# A Nanobody Against an Lrp/AsnC Family Regulator

The target is an Lrp/AsnC family transcriptional regulator from unclassified Nitrososphaerota.

Target sequence: MPYLLWCRVGVMPTAFVLVKCEQGTEERIIQDLNRSDSIREVQPTIGHYDLIAKITSPSTEHINDIIEEIQRDDKVHLAQVLLRMNQIVEAT

Starting nanobody, numbered sequentially along the chain: QVQLQESGGGLVQAGGSLRLSCVASGRTSDMDDFVWFRQAPGKERKFVAAIVDTDEIYAESVKGRFTISRDNAKNTVHLQMNSLKPEDTAVYYCHSVSSSTLRNYWGKGTQVTVSS

The predicted pose of the binder on its target:
Amino acid sequence: MPYLLWCRVGVMPTAFVLVKCEQGTEERIIQDLNRSDSIREVQPTIGHYDLIAKITSPSTEHINDIIEEIQRDDKVHLAQVLLRMNQIVEAT
Amino acid sequence: QVQLQESGGGLVQAGGSLRLSCVASGRTSDMDDFVWFRQAPGKERKFVAAIVDTDEIYAESVKGRFTISRDNAKNTVHLQMNSLKPEDTAVYYCHSVSSSTLRNYWGKGTQVTVSS
Repeated sequence: MPYLLWCRVGVMPTAFVLVKCEQGTEERIIQDLNRSDSIREVQPTIGHYDLIAKITSPSTEHINDIIEEIQRDDKVHLAQVLLRMNQIVEAT
Repeated sequence: QVQLQESGGGLVQAGGSLRLSCVASGRTSDMDDFVWFRQAPGKERKFVAAIVDTDEIYAESVKGRFTISRDNAKNTVHLQMNSLKPEDTAVYYCHSVSSSTLRNYWGKGTQVTVSS
């Protein structure tokens, strides 16, 4: 049931994460991120950060795990959550 | 307690310009980060630009065309949109977070339509 309610609402937990990485590693990190189905979009950014990643998952815990995996890359200097939106509403 | 209101949307021909404003009202002294998102019909909401403290961040797709700025009182944020293209057609939303309460605030959105 929760899966069907979640799909019917069309909204999943989502986080936008800003990533600062070592110069010259942006393309590799984008490629690594794009291997995950939960990474809906990775865009290069201009300014203090180098990338913004849109992470969508039925589980906020899984989003947190993905953010931690991004931070584990030794070429990632900072991963900062810009915002989080929407919660899954379970129907019984 | 806090409200965000966008304005400045409209219909414009390709190559034209629009200036969006987002006015924050209420208890706004701890709102340091402002974000513009846009959502085209049938599409997911996408990041456009942000001002994070004093740092400006742009989606690459708007590089050199859009400029985010903030007034001295820090309660009004602007998005100057130049060289508009039909693919910029969307509802534009302003977003911010109170650092003291961690509450998220969204505006109602303002429609931008770019015709060829």

All structures and binding outcomes here are computed predictions, not measurements.

## 1. Y58P

The binder's Y58, in CDR2, forms a backbone-to-backbone hydrogen bond with target I46. Swapping it for proline is predicted to loosen the binder's hold.

The variant has no reliable modelled position on the target. Proline lacks an amide hydrogen and restricts the backbone, so it probably disrupts the pairing.

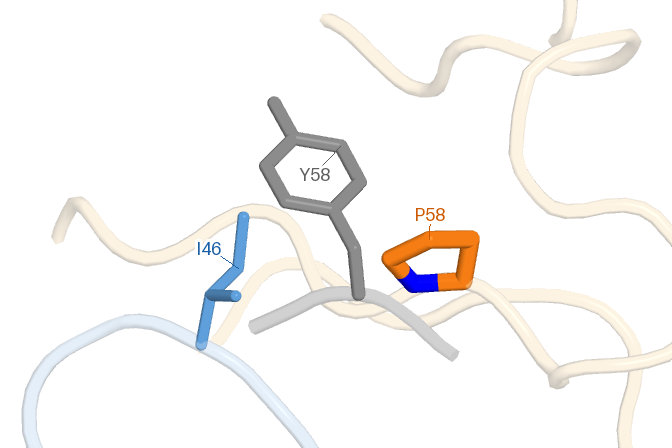
Y58P beside target I46, with the old side chain gray, the new one orange and the target blue. Dashes in these pictures mark polar contacts in a single prediction; a bond that most other predictions lack is treated as absent in the text.

## 2. V35Y

The binder's V35, in CDR1, rests against target L82. V35Y is expected to leave the binder less able to bind.

No dependable arrangement of the complex emerges. Tyrosine may be too bulky for the space valine fills.

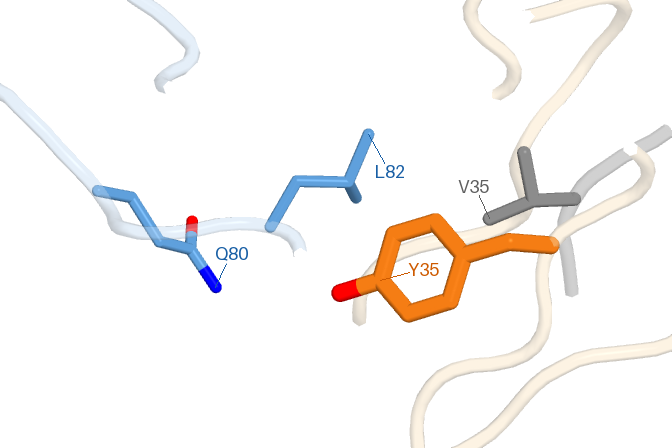
V35Y with target Q80 and L82.

## 3. E56D

The binder's E56, in CDR2, only grazes target I46, G47 and H48. The E56D variant shows essentially unchanged predicted binding and is not kept.

Aspartate still brushes I46 and G47. Shortening a peripheral side chain while preserving its charge probably costs little.

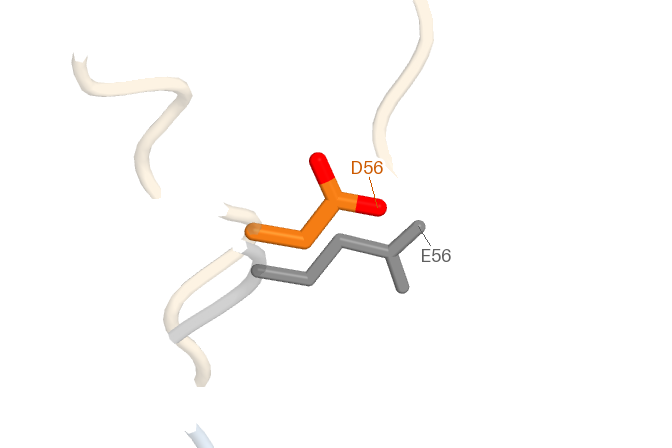
E56D, with no target residue close enough to be drawn.

## 4. A59I

The binder's A59, in CDR2, makes faint contact with target Q43 and P44. Following A59I, the binder is predicted to bind more tightly, making this the best design so far.

Isoleucine settles against Q43, and the binder's neighboring E60 gains contact with target I46. The longer side chain probably fills space that alanine leaves empty.

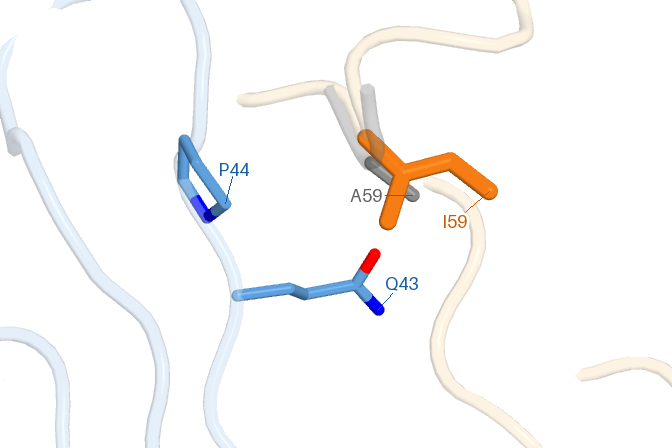
A59I with target Q43 and P44.

## 5. D33I and H95M

The binder's D33, in CDR1, has no stable target contact, while H95, in CDR3, lies against target L83. Swapping them for isoleucine and methionine leaves predicted binding about the same as with A59I alone. Neither swap is kept.

I33 skims target Q80 and L82, and M95 still meets L83, as the binder's N104 and W106 now do too. Extra contacts evidently need not bring a gain.

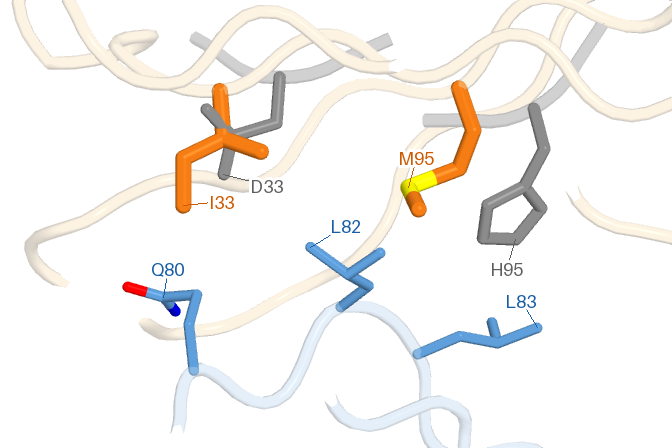
D33I and H95M with target Q80, L82 and L83.

## 6. V35L and V52Y

The binder's V35 touches target L82, and V52, in CDR2, lightly brushes target L18, Q80 and L82. With V35L and V52Y together, the modelled grip loosens, and both are dropped.

L35 retains L82. Y52 presses against L18, Q80 and L82 and hydrogen-bonds to Q80, while the binder's F47 gains target F16. These contacts do not explain the loss. Crowding around L82 is possible, but neither swap can be singled out.

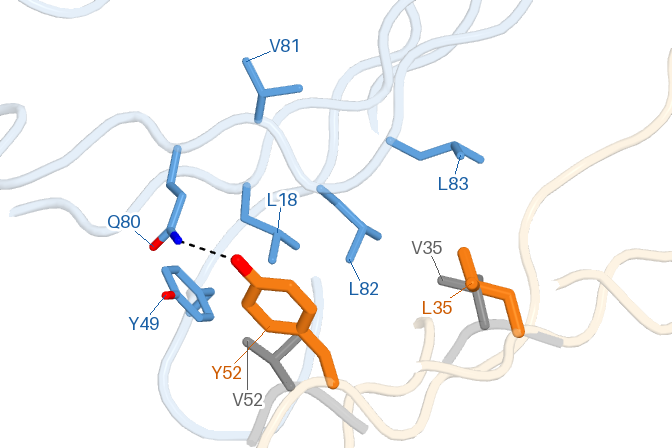
V35L and V52Y with target residues including L18, Q80 and L82.

## 7. I59F

The binder's I59 sits against target Q43. Swapping it for phenylalanine is predicted to loosen the hold greatly.

The variant cannot be placed on the target with confidence. Since isoleucine outperforms both alanine and phenylalanine, the site seems to suit a medium-sized, branched side chain.

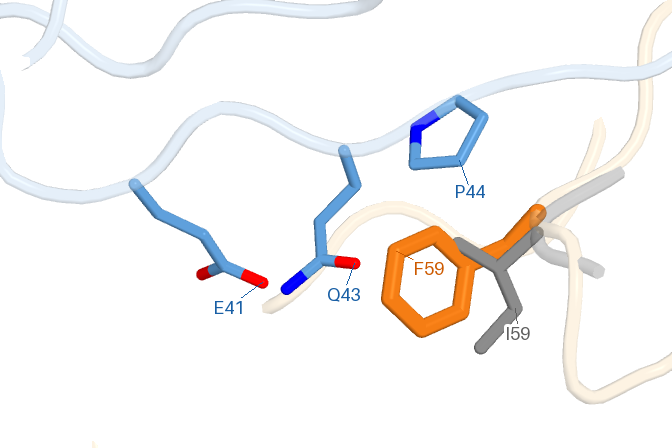
I59F with target E41, Q43 and P44.

## 8. D33N and I57L

The binder's D33 has no lasting target contact, whereas I57, in CDR2, nestles against target L18, T45 and Y49. D33N with I57L is expected to leave the binder less able to bind, so neither is kept.

N33 grazes target L82, and the binder's F47 gains target F16. L57 retains L18 and Y49 but trades T45 for G47. Leucine's different branching may fit less well, although D33N could also be responsible.

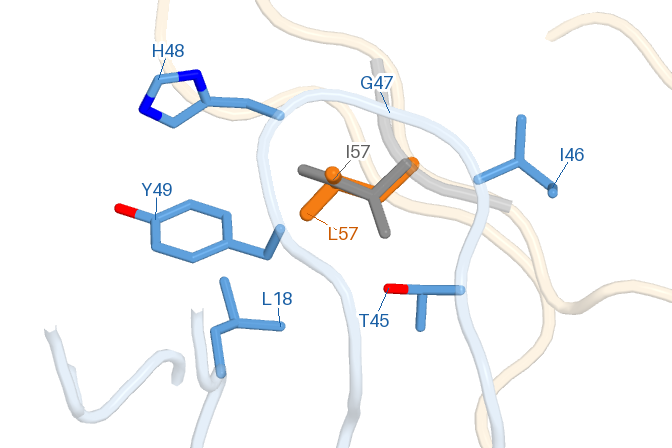
I57L with target L18, T45, G47 and Y49 among the residues drawn.

## 9. Y58F and N104S

The binder's Y58 pairs with the backbone of target I46, and N104, in CDR3, hydrogen-bonds to the backbone of target R84. The variant carrying Y58F and N104S shows reduced predicted binding.

Its placement on the target is uncertain. Phenylalanine removes a hydroxyl, and serine may be too short to reach R84, but their effects cannot be separated.

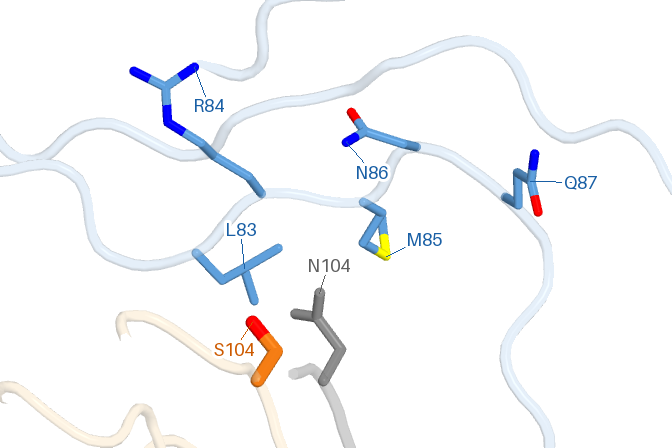
N104S with target L83 through Q87.

## 10. S100T and R103P

Neither S100 nor R103, both in the binder's CDR3, touches the target consistently. Following S100T and R103P, the binder is predicted to bind much more tightly. Both join A59I in the best design so far.

The new residues also lack stable target contacts, so direct interactions do not explain the gain. Proline and threonine restrict backbone motion and might hold the loop in a useful shape, but neither can be credited alone.

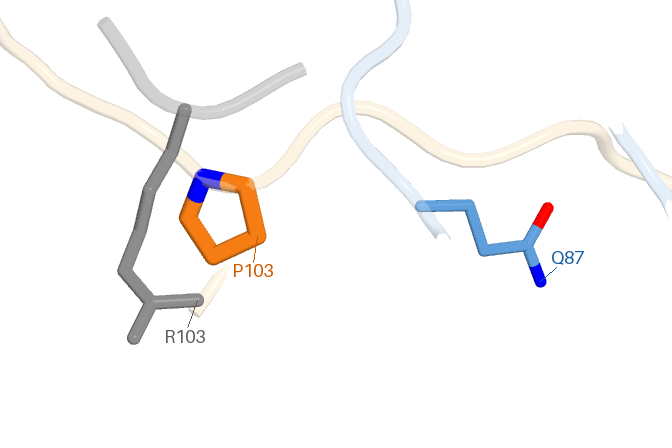
R103P with target Q87.

## 11. V35W and E56M

The binder's V35 lies against target L82, while E56 skims target I46, G47 and H48. The prediction for V35W with E56M is much poorer binding, and both are discarded.

W35 reaches target F16, L82 and L83, and M56 remains peripheral. The binder's V52 gains contact with L82, but its F47 loses it. Tryptophan may be displacing a useful neighbor, though this variant does not isolate its effect.

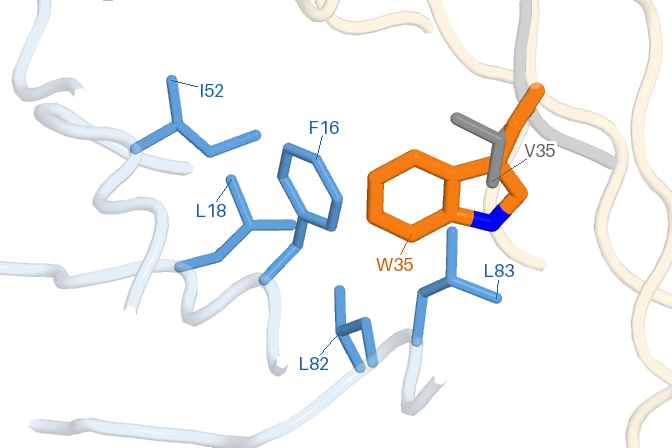
V35W with target F16, L18, I52, L82 and L83.

## 12. N104P

In the best design so far, the binder's N104 hydrogen-bonds to the backbone of target R84 and leans on target M85. With N104P, the modelled grip stays about as it was, and asparagine is retained.

Proline gives up both contacts and only brushes target N86. They appear dispensable in this design, unless a stiffer loop offsets their loss.

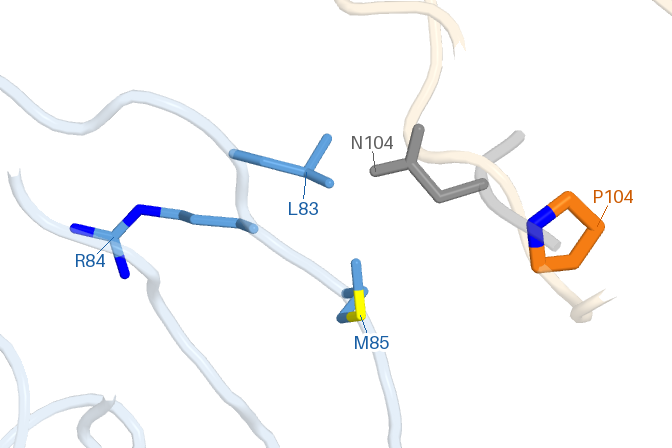
N104P with target L83, R84 and M85.

## 13. V35W

The binder's V35, in contact with target L82, is swapped for tryptophan on its own. The predicted hold is far looser.

W35 meets target L18 and L82, and the binder's H95 shifts from target L83 to R84. The binder's F37 also loses L83, and its F47 loses L82. V35W therefore suffices for a large loss without E56M. Every larger residue tried here appears in a poorer variant, suggesting that bulk disturbs the surrounding hydrophobic contacts.

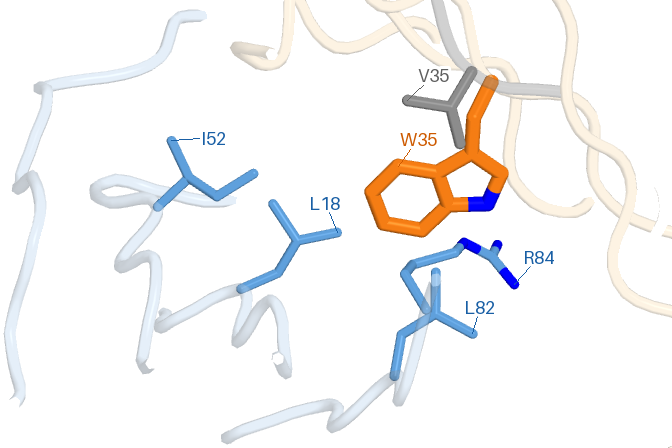
V35W with target L18, I52, L82 and R84.

## 14. I57H

The binder's I57 fits against target L18, T45 and Y49. I57H is expected to leave the binder much less able to bind.

The model finds no convincing way to seat this variant. A flat, polar ring is probably a poor substitute for isoleucine on this largely nonpolar patch.

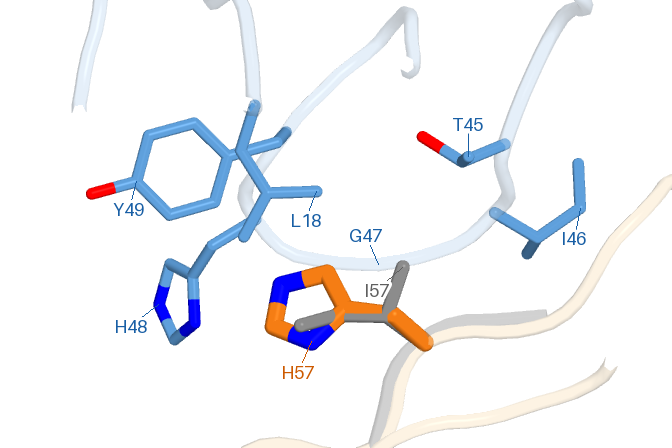
I57H with target L18 and T45 through Y49.

## 15. Y58T

The binder's Y58 hydrogen-bonds to target I46 through its backbone. The Y58T variant shows improved predicted binding and becomes the best design so far.

The same hydrogen bond remains, so the contacts alone do not account for the gain. Threonine favors an extended backbone and, unlike proline, keeps its amide hydrogen, so it may steady the pairing.

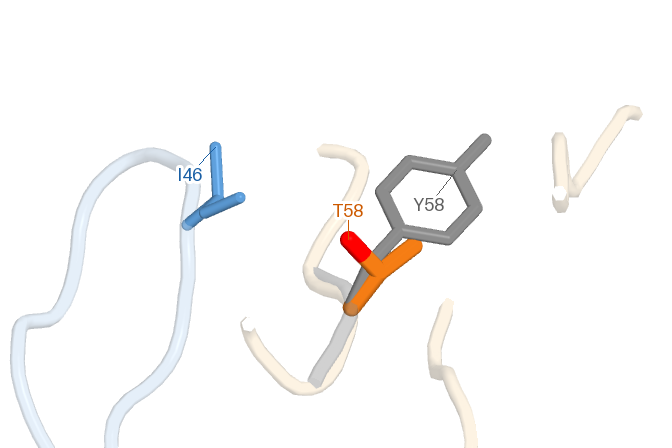
Y58T with target I46.

## 16. I57D

The binder's I57 contacts target L18, T45 and Y49. Following I57D, the binder is predicted to bind far less tightly, and isoleucine stays.

Aspartate leaves L18 and T45, lies against target G47, H48 and Y49, and hydrogen-bonds to the backbones of the latter two. The binder's W106 gains target L83, but its F37, E44 and F47 lose contacts with target M85, R40 and E41, respectively. The new hydrogen bonds probably cannot repay the cost of lost hydrophobic contact and a partly buried charge.

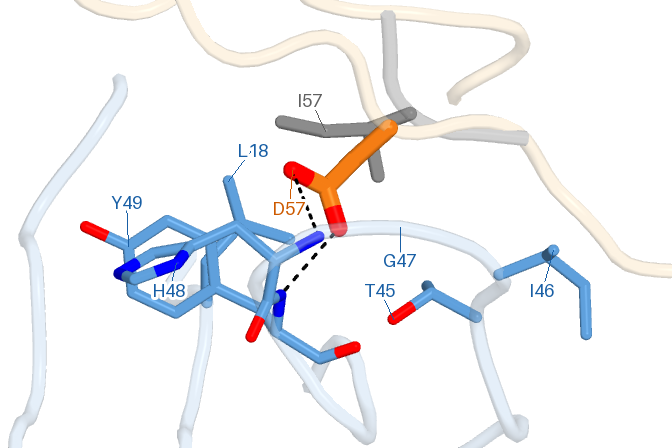
I57D with target L18 and T45 through Y49.

## What the target favors

The best design overall carries Y58T, A59I, S100T and R103P. It is predicted to bind much better than the starting nanobody, with a confidently modelled interface.

Final sequence: QVQLQESGGGLVQAGGSLRLSCVASGRTSDMDDFVWFRQAPGKERKFVAAIVDTDEITIESVKGRFTISRDNAKNTVHLQMNSLKPEDTAVYYCHSVSSTTLPNYWGKGTQVTVSS

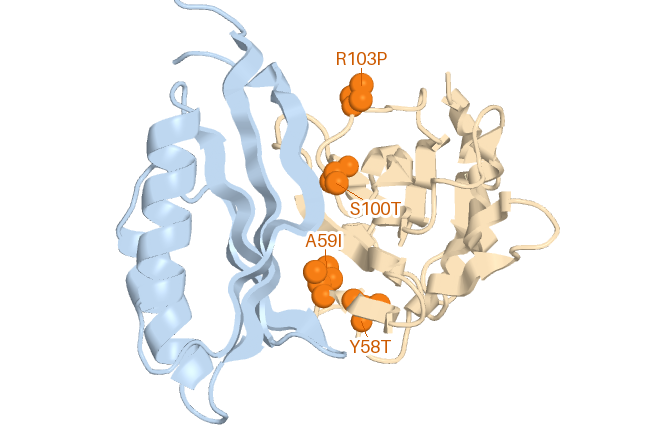
The final complex, with the target pale blue, the binder pale orange and the side chains that differ from the start as orange spheres.

The predictions favor a close hydrophobic fit over target F16, I52, L82, L83 and M85, supplied by the binder's V35, F37, F47, H95, V97 and W106. Position 35 does best with compact valine, and large aromatic rings there are disfavored.

Along target Q43 to Y49, the predictions favor backbone pairing supported by branched side chains. The binder's T58 and E60 hydrogen-bond to target I46 and P44, its I57 covers target L18, T45 and Y49, and its I59 meets target Q43. Histidine or aspartate at 57, proline at 58 and phenylalanine at 59 all weaken predicted binding. The binder's E44 adds salt bridges to target R40 and K54, though no variant tests their value.

In CDR3, the predictions favor T100 and P103 as a pair, even without stable target contact. Throughout, preserving the existing fit appears to matter more than adding contacts.